Changing a minibinder against a bacterial DOPA 4,5-dioxygenase

The target was a bacterial DOPA 4,5-dioxygenase, and the starting design was a helical minibinder of 77 residues. All structures and outcomes described here were computed, and none was verified by measurement.

Target sequence: MAIPSDFHVHLYFDPQEVDLARTVAAEVAEQFGASVGHFHTVPVGPHPRGSVQLTVAPNRFGEAACWLPLNRRGLTVFAHPSTGNDRSDHTQHVIWFGPSEPLATAMFD

Starting design: QRKSPAEIEALLEEKEAKAEKYGRKMGIAELVAPTPERRAIIRRMLTLMLNESEDEGWDYVEEFVVIDPALKYYLLV

Predicted structure:
Amino acid sequence: MAIPSDFHVHLYFDPQEVDLARTVAAEVAEQFGASVGHFHTVPVGPHPRGSVQLTVAPNRFGEAACWLPLNRRGLTVFAHPSTGNDRSDHTQHVIWFGPSEPLATAMFD
Amino acid sequence: QRKSPAEIEALLEEKEAKAEKYGRKMGIAELVAPTPERRAIIRRMLTLMLNESEDEGWDYVEEFVVIDPALKYYLLV
Repeated sequence: MAIPSDFHVHLYFDPQEVDLARTVAAEVAEQFGASVGHFHTVPVGPHPRGSVQLTVAPNRFGEAACWLPLNRRGLTVFAHPSTGNDRSDHTQHVIWFGPSEPLATAMFD
Repeated sequence: QRKSPAEIEALLEEKEAKAEKYGRKMGIAELVAPTPERRAIIRRMLTLMLNESEDEGWDYVEEFVVIDPALKYYLLV
């Protein structure tokens, strides 16, 4: 049975939503032990907007995933496991809270 | 531990190669071309990230992404 090393949870936000994103990130960190990455104010990597990566242990991701639909405060959230294969993690093993958005996954070719 | 200028240059070349590959694939090769100005910005970003802190590197490069949005293609992993 394959278990990922962790899950990445990306909160997407527009410039006016940064403080909201900080609030949601802090709640996930406090409640589920997530670490909080850099708050990017511009698109970086495959991400379509400003974003922040939260890293959640596999044994805490289920709780976070139960919490997010009702508590993400309207922010679109993109989650995926870390399996060692970036392409499949961003194309096959994807979880969206809210409408999905295009990712620059061609960078993983 | 600090990265040497040669190690930084190798990483810059890797990011250039990925951006150029992406540009050809997406039909935007001229938009993402590795100009001397873009190279200098990415080199500085890498130096800050690896020898000072990741946040300093991101803070630095993101100011330039506002001015030159094509830089985001050098920030693809």

The binder's fourth helix lay along a target loop. Binder D55 hydrogen-bonded to target H38, W58 rested against target H38, H40 and V44, and V65 met target V42. Binder E62 hydrogen-bonded to target H40 and T41 and leaned on V42. In the fifth helix, L75 made a backbone-to-backbone hydrogen bond with target G45, while L76 lay against target G45 and M107. From the first helix, Y22 and K25 covered target A106, K25 formed a salt bridge with target D109, and K21 bonded to that aspartate's backbone.

Each mutant was built on, and compared with, the best design so far, called the reference.

1. As for E62→M, the binder ended up with worse predicted binding. The glutamate had hydrogen-bonded to target H40 and to both the side chain and backbone of T41. Methionine has similar reach but cannot replace those bonds, which probably explains why the mutant had no reliable placement. The starting design remained the reference.

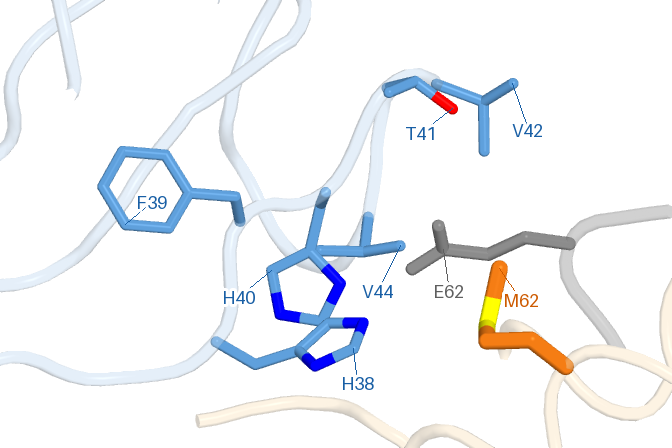
E62→M beside target H38 to V42 and V44, with the old side chain gray, the new one orange and target residues blue. The close-ups each come from a single predicted structure, whose polar contacts are dashed; only those that persist from model to model count as bonds in the text.

2. If F64→Q + K72→R was made, binding was predicted to be better. In the fifth helix, arginine rested against target P43, which lysine had only grazed, and binder L75 gained contact with target V44. Position 64 made no lasting target contact with either side chain. Closer packing may have helped, but the two changes were not separated. Both were carried forward.

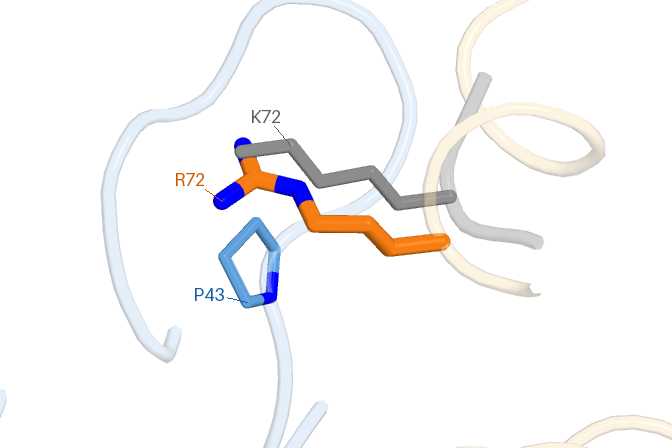
K72→R beside target P43.

3. With M45→F + W58→Y, predicted binding went down sharply. Binder M45, in the third helix, had made no regular contact, whereas W58 had spanned target H38, H40 and V44. Tyrosine's smaller ring may have covered that patch poorly, or phenylalanine may have disturbed the binder's fold. No convincing complex emerged, and the pair was dropped.

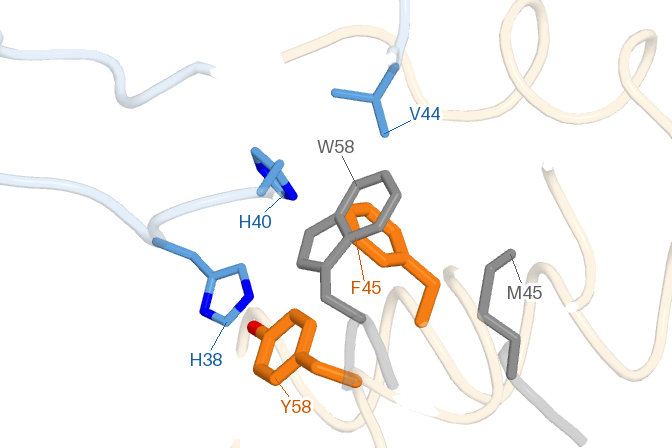
M45→F + W58→Y with target H38, H40 and V44.

4. Carrying K21→R + W58→N, the binder was expected to bind far less readily. Binder K21 had only brushed target D109 in the reference, and arginine preserved its charge. Replacing the broad tryptophan ring with a small amide was therefore the likelier reason that the mutant found no clear position. Neither change was kept.

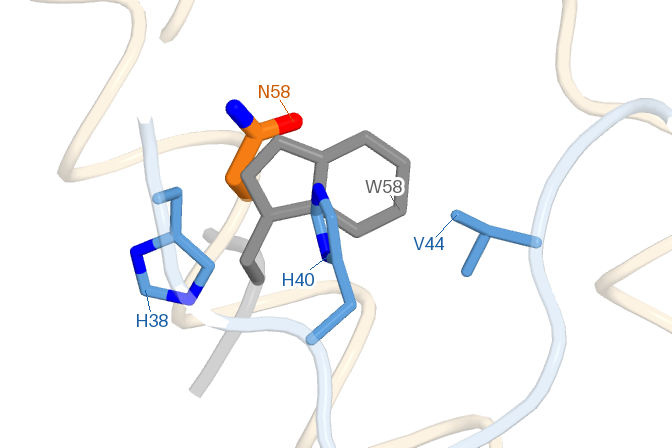
W58→N beside target H38, H40 and V44.

5. The binder with D55→H + R72→L fell far below the reference in predicted binding. It gave up both the carboxylate that had bonded to target H38 and the arginine that had lain against target P43. Either loss could have mattered, and the modelled complex was too uncertain to show new contacts. The reference stood.

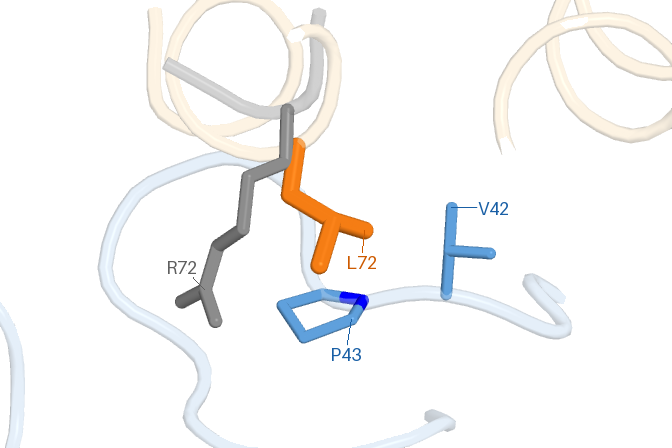
R72→L laid onto the reference pose, near target V42 and P43.

6. As for E62→Y + L76→Q, modelled binding ended up far worse. Binder L76 had only skimmed target G45 and M107, while E62 had held several hydrogen bonds at target H40 and T41. A bulky tyrosine probably could not reproduce them, although glutamine may have contributed. The mutant lacked a dependable pose and was discarded.

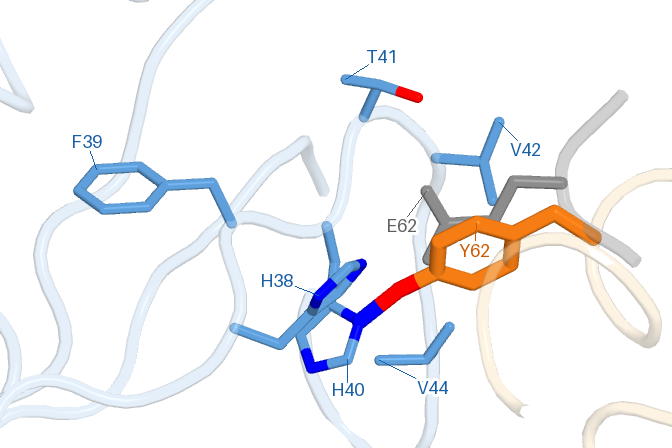
E62→Y beside target H38 to V42 and V44.

7. If E62→Q + R72→K was made, binding was expected to be far poorer. Glutamine keeps glutamate's shape but loses its charge and swaps a hydrogen-bond acceptor for a donor, which may not have suited target H40 and T41. The return to lysine beside target P43 could also have cost something. Placement was uncertain, and neither change survived.

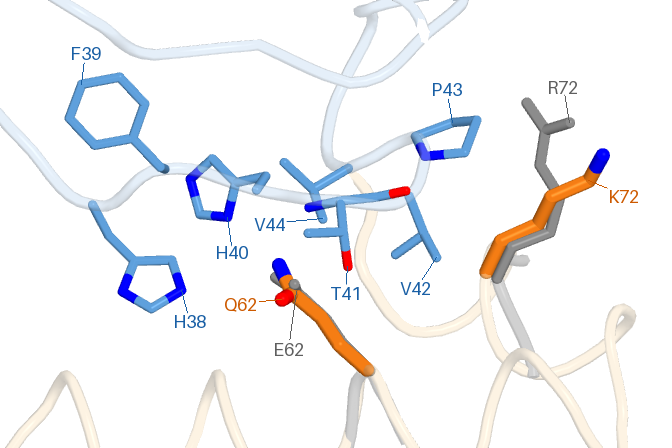
E62→Q + R72→K laid onto the reference pose, with target H38 to V44.

8. With V65→F, computed binding went down. Phenylalanine still met target V42 from the fourth helix, as valine had, but binder L75 lost its contact with target V44. The larger side chain may have nudged the neighbouring helix away from the target loop. Valine was retained.

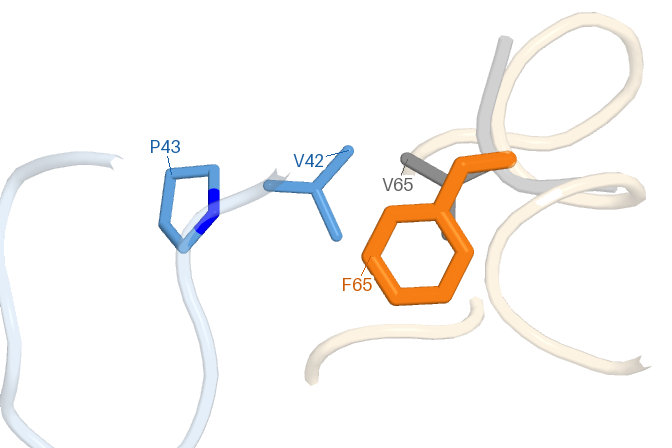
V65→F beside target V42 and P43.

9. Given L76→T + V77→Y, the binder was predicted to bind about as before. Threonine grazed target G45 and M107, like leucine, and also F108, while the terminal tyrosine made a faint new contact with target H47. Binder M26 reached target A106, and binder R72 gained contact with target V44 and a hydrogen bond to the P46 backbone. These added contacts brought no evident benefit, and the reference was unchanged.

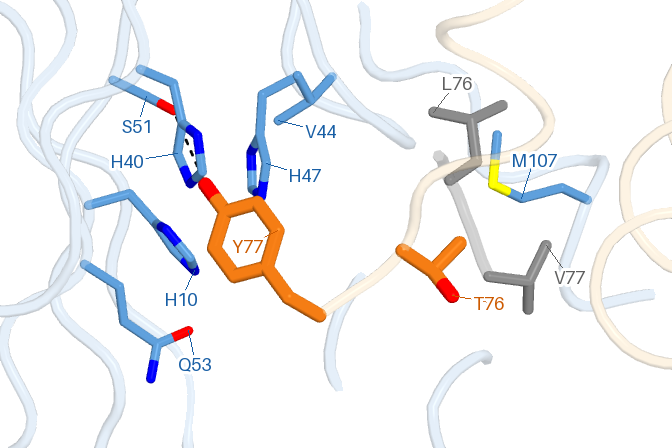
L76→T + V77→Y with the old binder laid onto the new pose, near target residues including H40, V44, H47 and M107.

10. The binder with R72→E was predicted to underperform the reference by a wide margin. This single change reversed the charge beside target P43 and left no trustworthy pose. A negative charge may have been unwelcome there, although contact with an uncharged proline did not explain why. Arginine stayed.

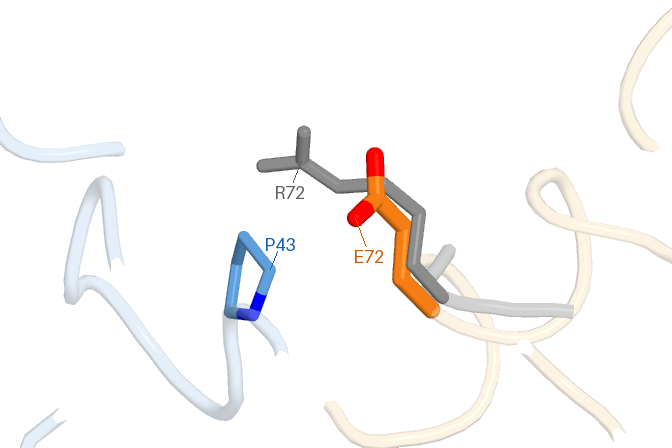
R72→E laid onto the reference pose, beside target P43.

11. As for W58→H + R72→I, the binder ended up with far worse computed binding. Histidine offered less surface than tryptophan for target H38, H40 and V44, and isoleucine put a short, branched side chain where arginine had reached target P43. Either might have accounted for the unresolved placement. The pair was set aside.

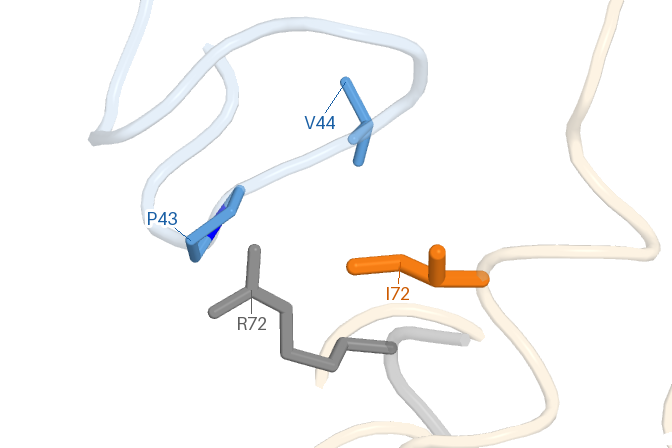
R72→I beside target P43 and V44.

12. If R72→Q was made, modelled binding was better. Glutamine touched target P43 more lightly than arginine had, so the contacts did not explain the gain. Read alongside the glutamate mutant, the result suggested that this position needed no positive charge but tolerated a negative one poorly. The Q72 mutant became the reference.

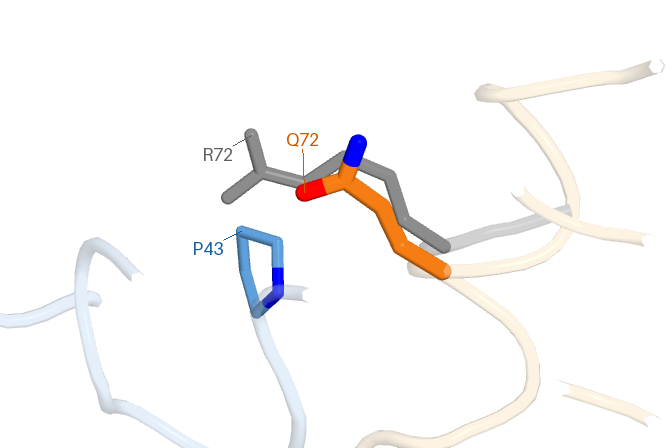
R72→Q beside target P43.

13. With V66→P + L76→R, predicted binding went up greatly. Leucine had rested on target G45 and M107, whereas arginine hydrogen-bonded to the backbone of target G45 and H47 and lay against A104. Its long side chain ends in several donors, well suited to a loop's exposed carbonyls. Position 66, in the fourth helix, had no persistent target contact before or after, though proline could have reshaped that helix. Both changes entered the reference.

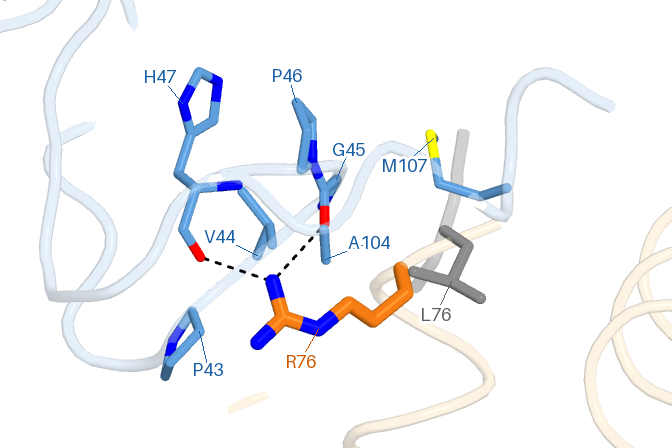
L76→R among target P43 to H47, A104 and M107.

14. Carrying G23→A + R76→L, the binder was expected to bind much less readily. Leucine returned to target G45 and M107, and arginine's hydrogen bonds disappeared. Position 23, in the first helix, made no lasting contact either way. Because binder P66 was still present, this pointed to R76 as a source of the preceding gain, though harm from alanine could not be excluded. The reference held.

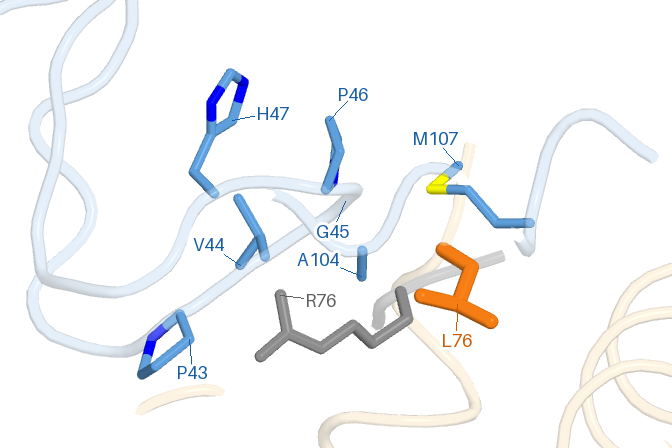
R76→L among target P43 to H47, A104 and M107.

15. The binder with E62→Q + V77→I trailed the reference by far in predicted binding. The terminal valine had only brushed target M107, and isoleucine is chemically similar. Losing the carboxylate at target H40 and T41 was thus the more plausible reason that no credible complex formed. Both changes were rejected.

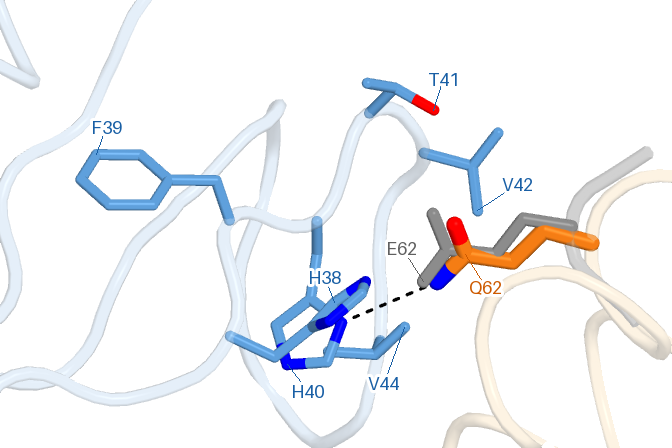
E62→Q beside target H38 to V42 and V44.

16. As for D55→N + L75→A, computed binding ended up far worse. Asparagine removed the charge facing target H38, and alanine removed most of the side chain that had met target V44. Alanine could in principle keep the backbone bond to target G45, but the pose was too doubtful to tell. The effects were not separated, and neither change was kept.

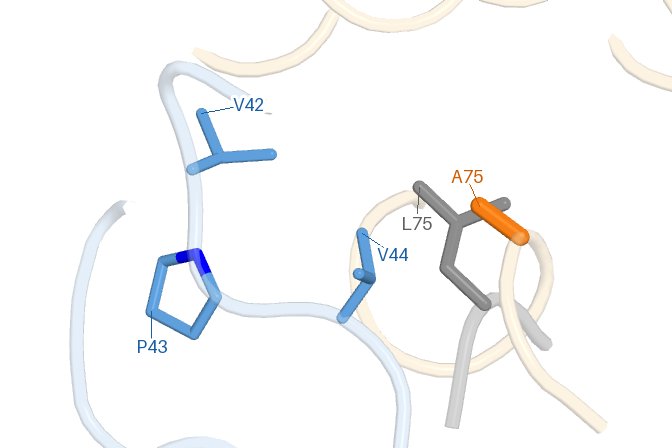
L75→A beside target V42, P43 and V44.

17. If Y22→V + W58→T was made, binding was predicted to be much poorer. Two aromatic rings gave way to small, branched side chains: tyrosine had covered target A106 and M107, and tryptophan target H38, H40 and V44. Lost packing at either patch may have left the binder without a settled position. The reference was retained.

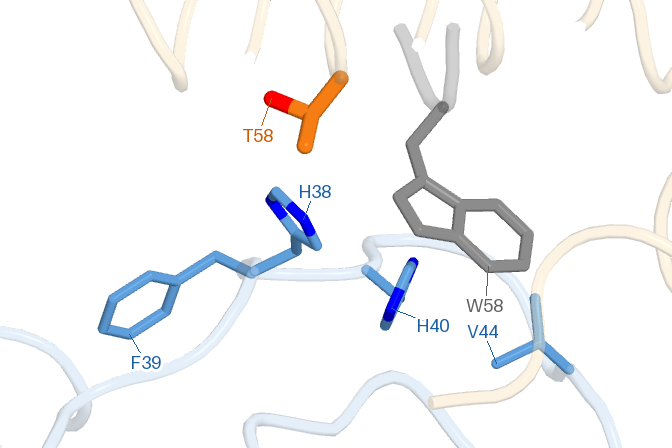
W58→T beside target H38, F39, H40 and V44.

The best design overall was mutant 13, which differed from the start by F64→Q + V66→P + K72→Q + L76→R. Its predicted binding was far better than the starting design's, and its confidently modelled interface also included a hydrogen bond from binder D59 to target H38.

Final design: QRKSPAEIEALLEEKEAKAEKYGRKMGIAELVAPTPERRAIIRRMLTLMLNESEDEGWDYVEEQVPIDPALQYYLRV

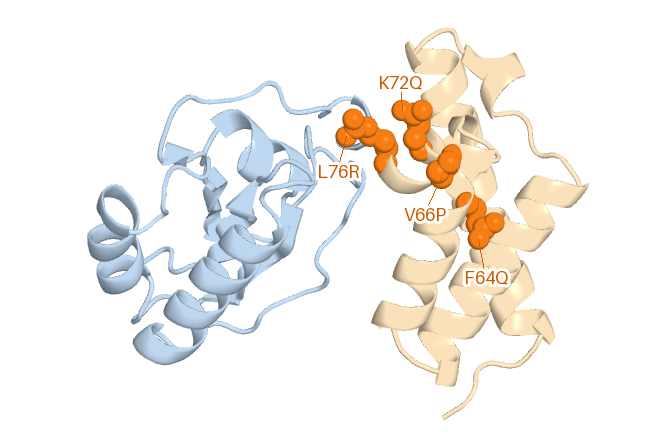
The whole final complex, with the target pale blue, the binder pale orange and side chains that differ from the start as orange spheres.

The predictions favored a binder that followed the target loop from H38 to H47. On the fourth helix, this meant glutamate at 62 for target H40 and T41, tryptophan at 58 across target H38, H40 and V44, and aspartate at 55 for target H38. On the fifth, it meant leucine at 75 against target V44, arginine at 76 bonding to the loop's backbone, and neutral glutamine at 72. Binder K21, Y22 and K25 held the second patch, at target A106, M107 and D109. The preferences at binder positions 22, 55, 58, 75 and 76 were inferred from paired changes and were therefore less certain.

Single changes argued against methionine at 62, a bulky phenylalanine at 65 and an acidic glutamate at 72. Paired changes further suggested avoiding any smaller side chain at 58, an uncharged one at 62, or a return to leucine at 76.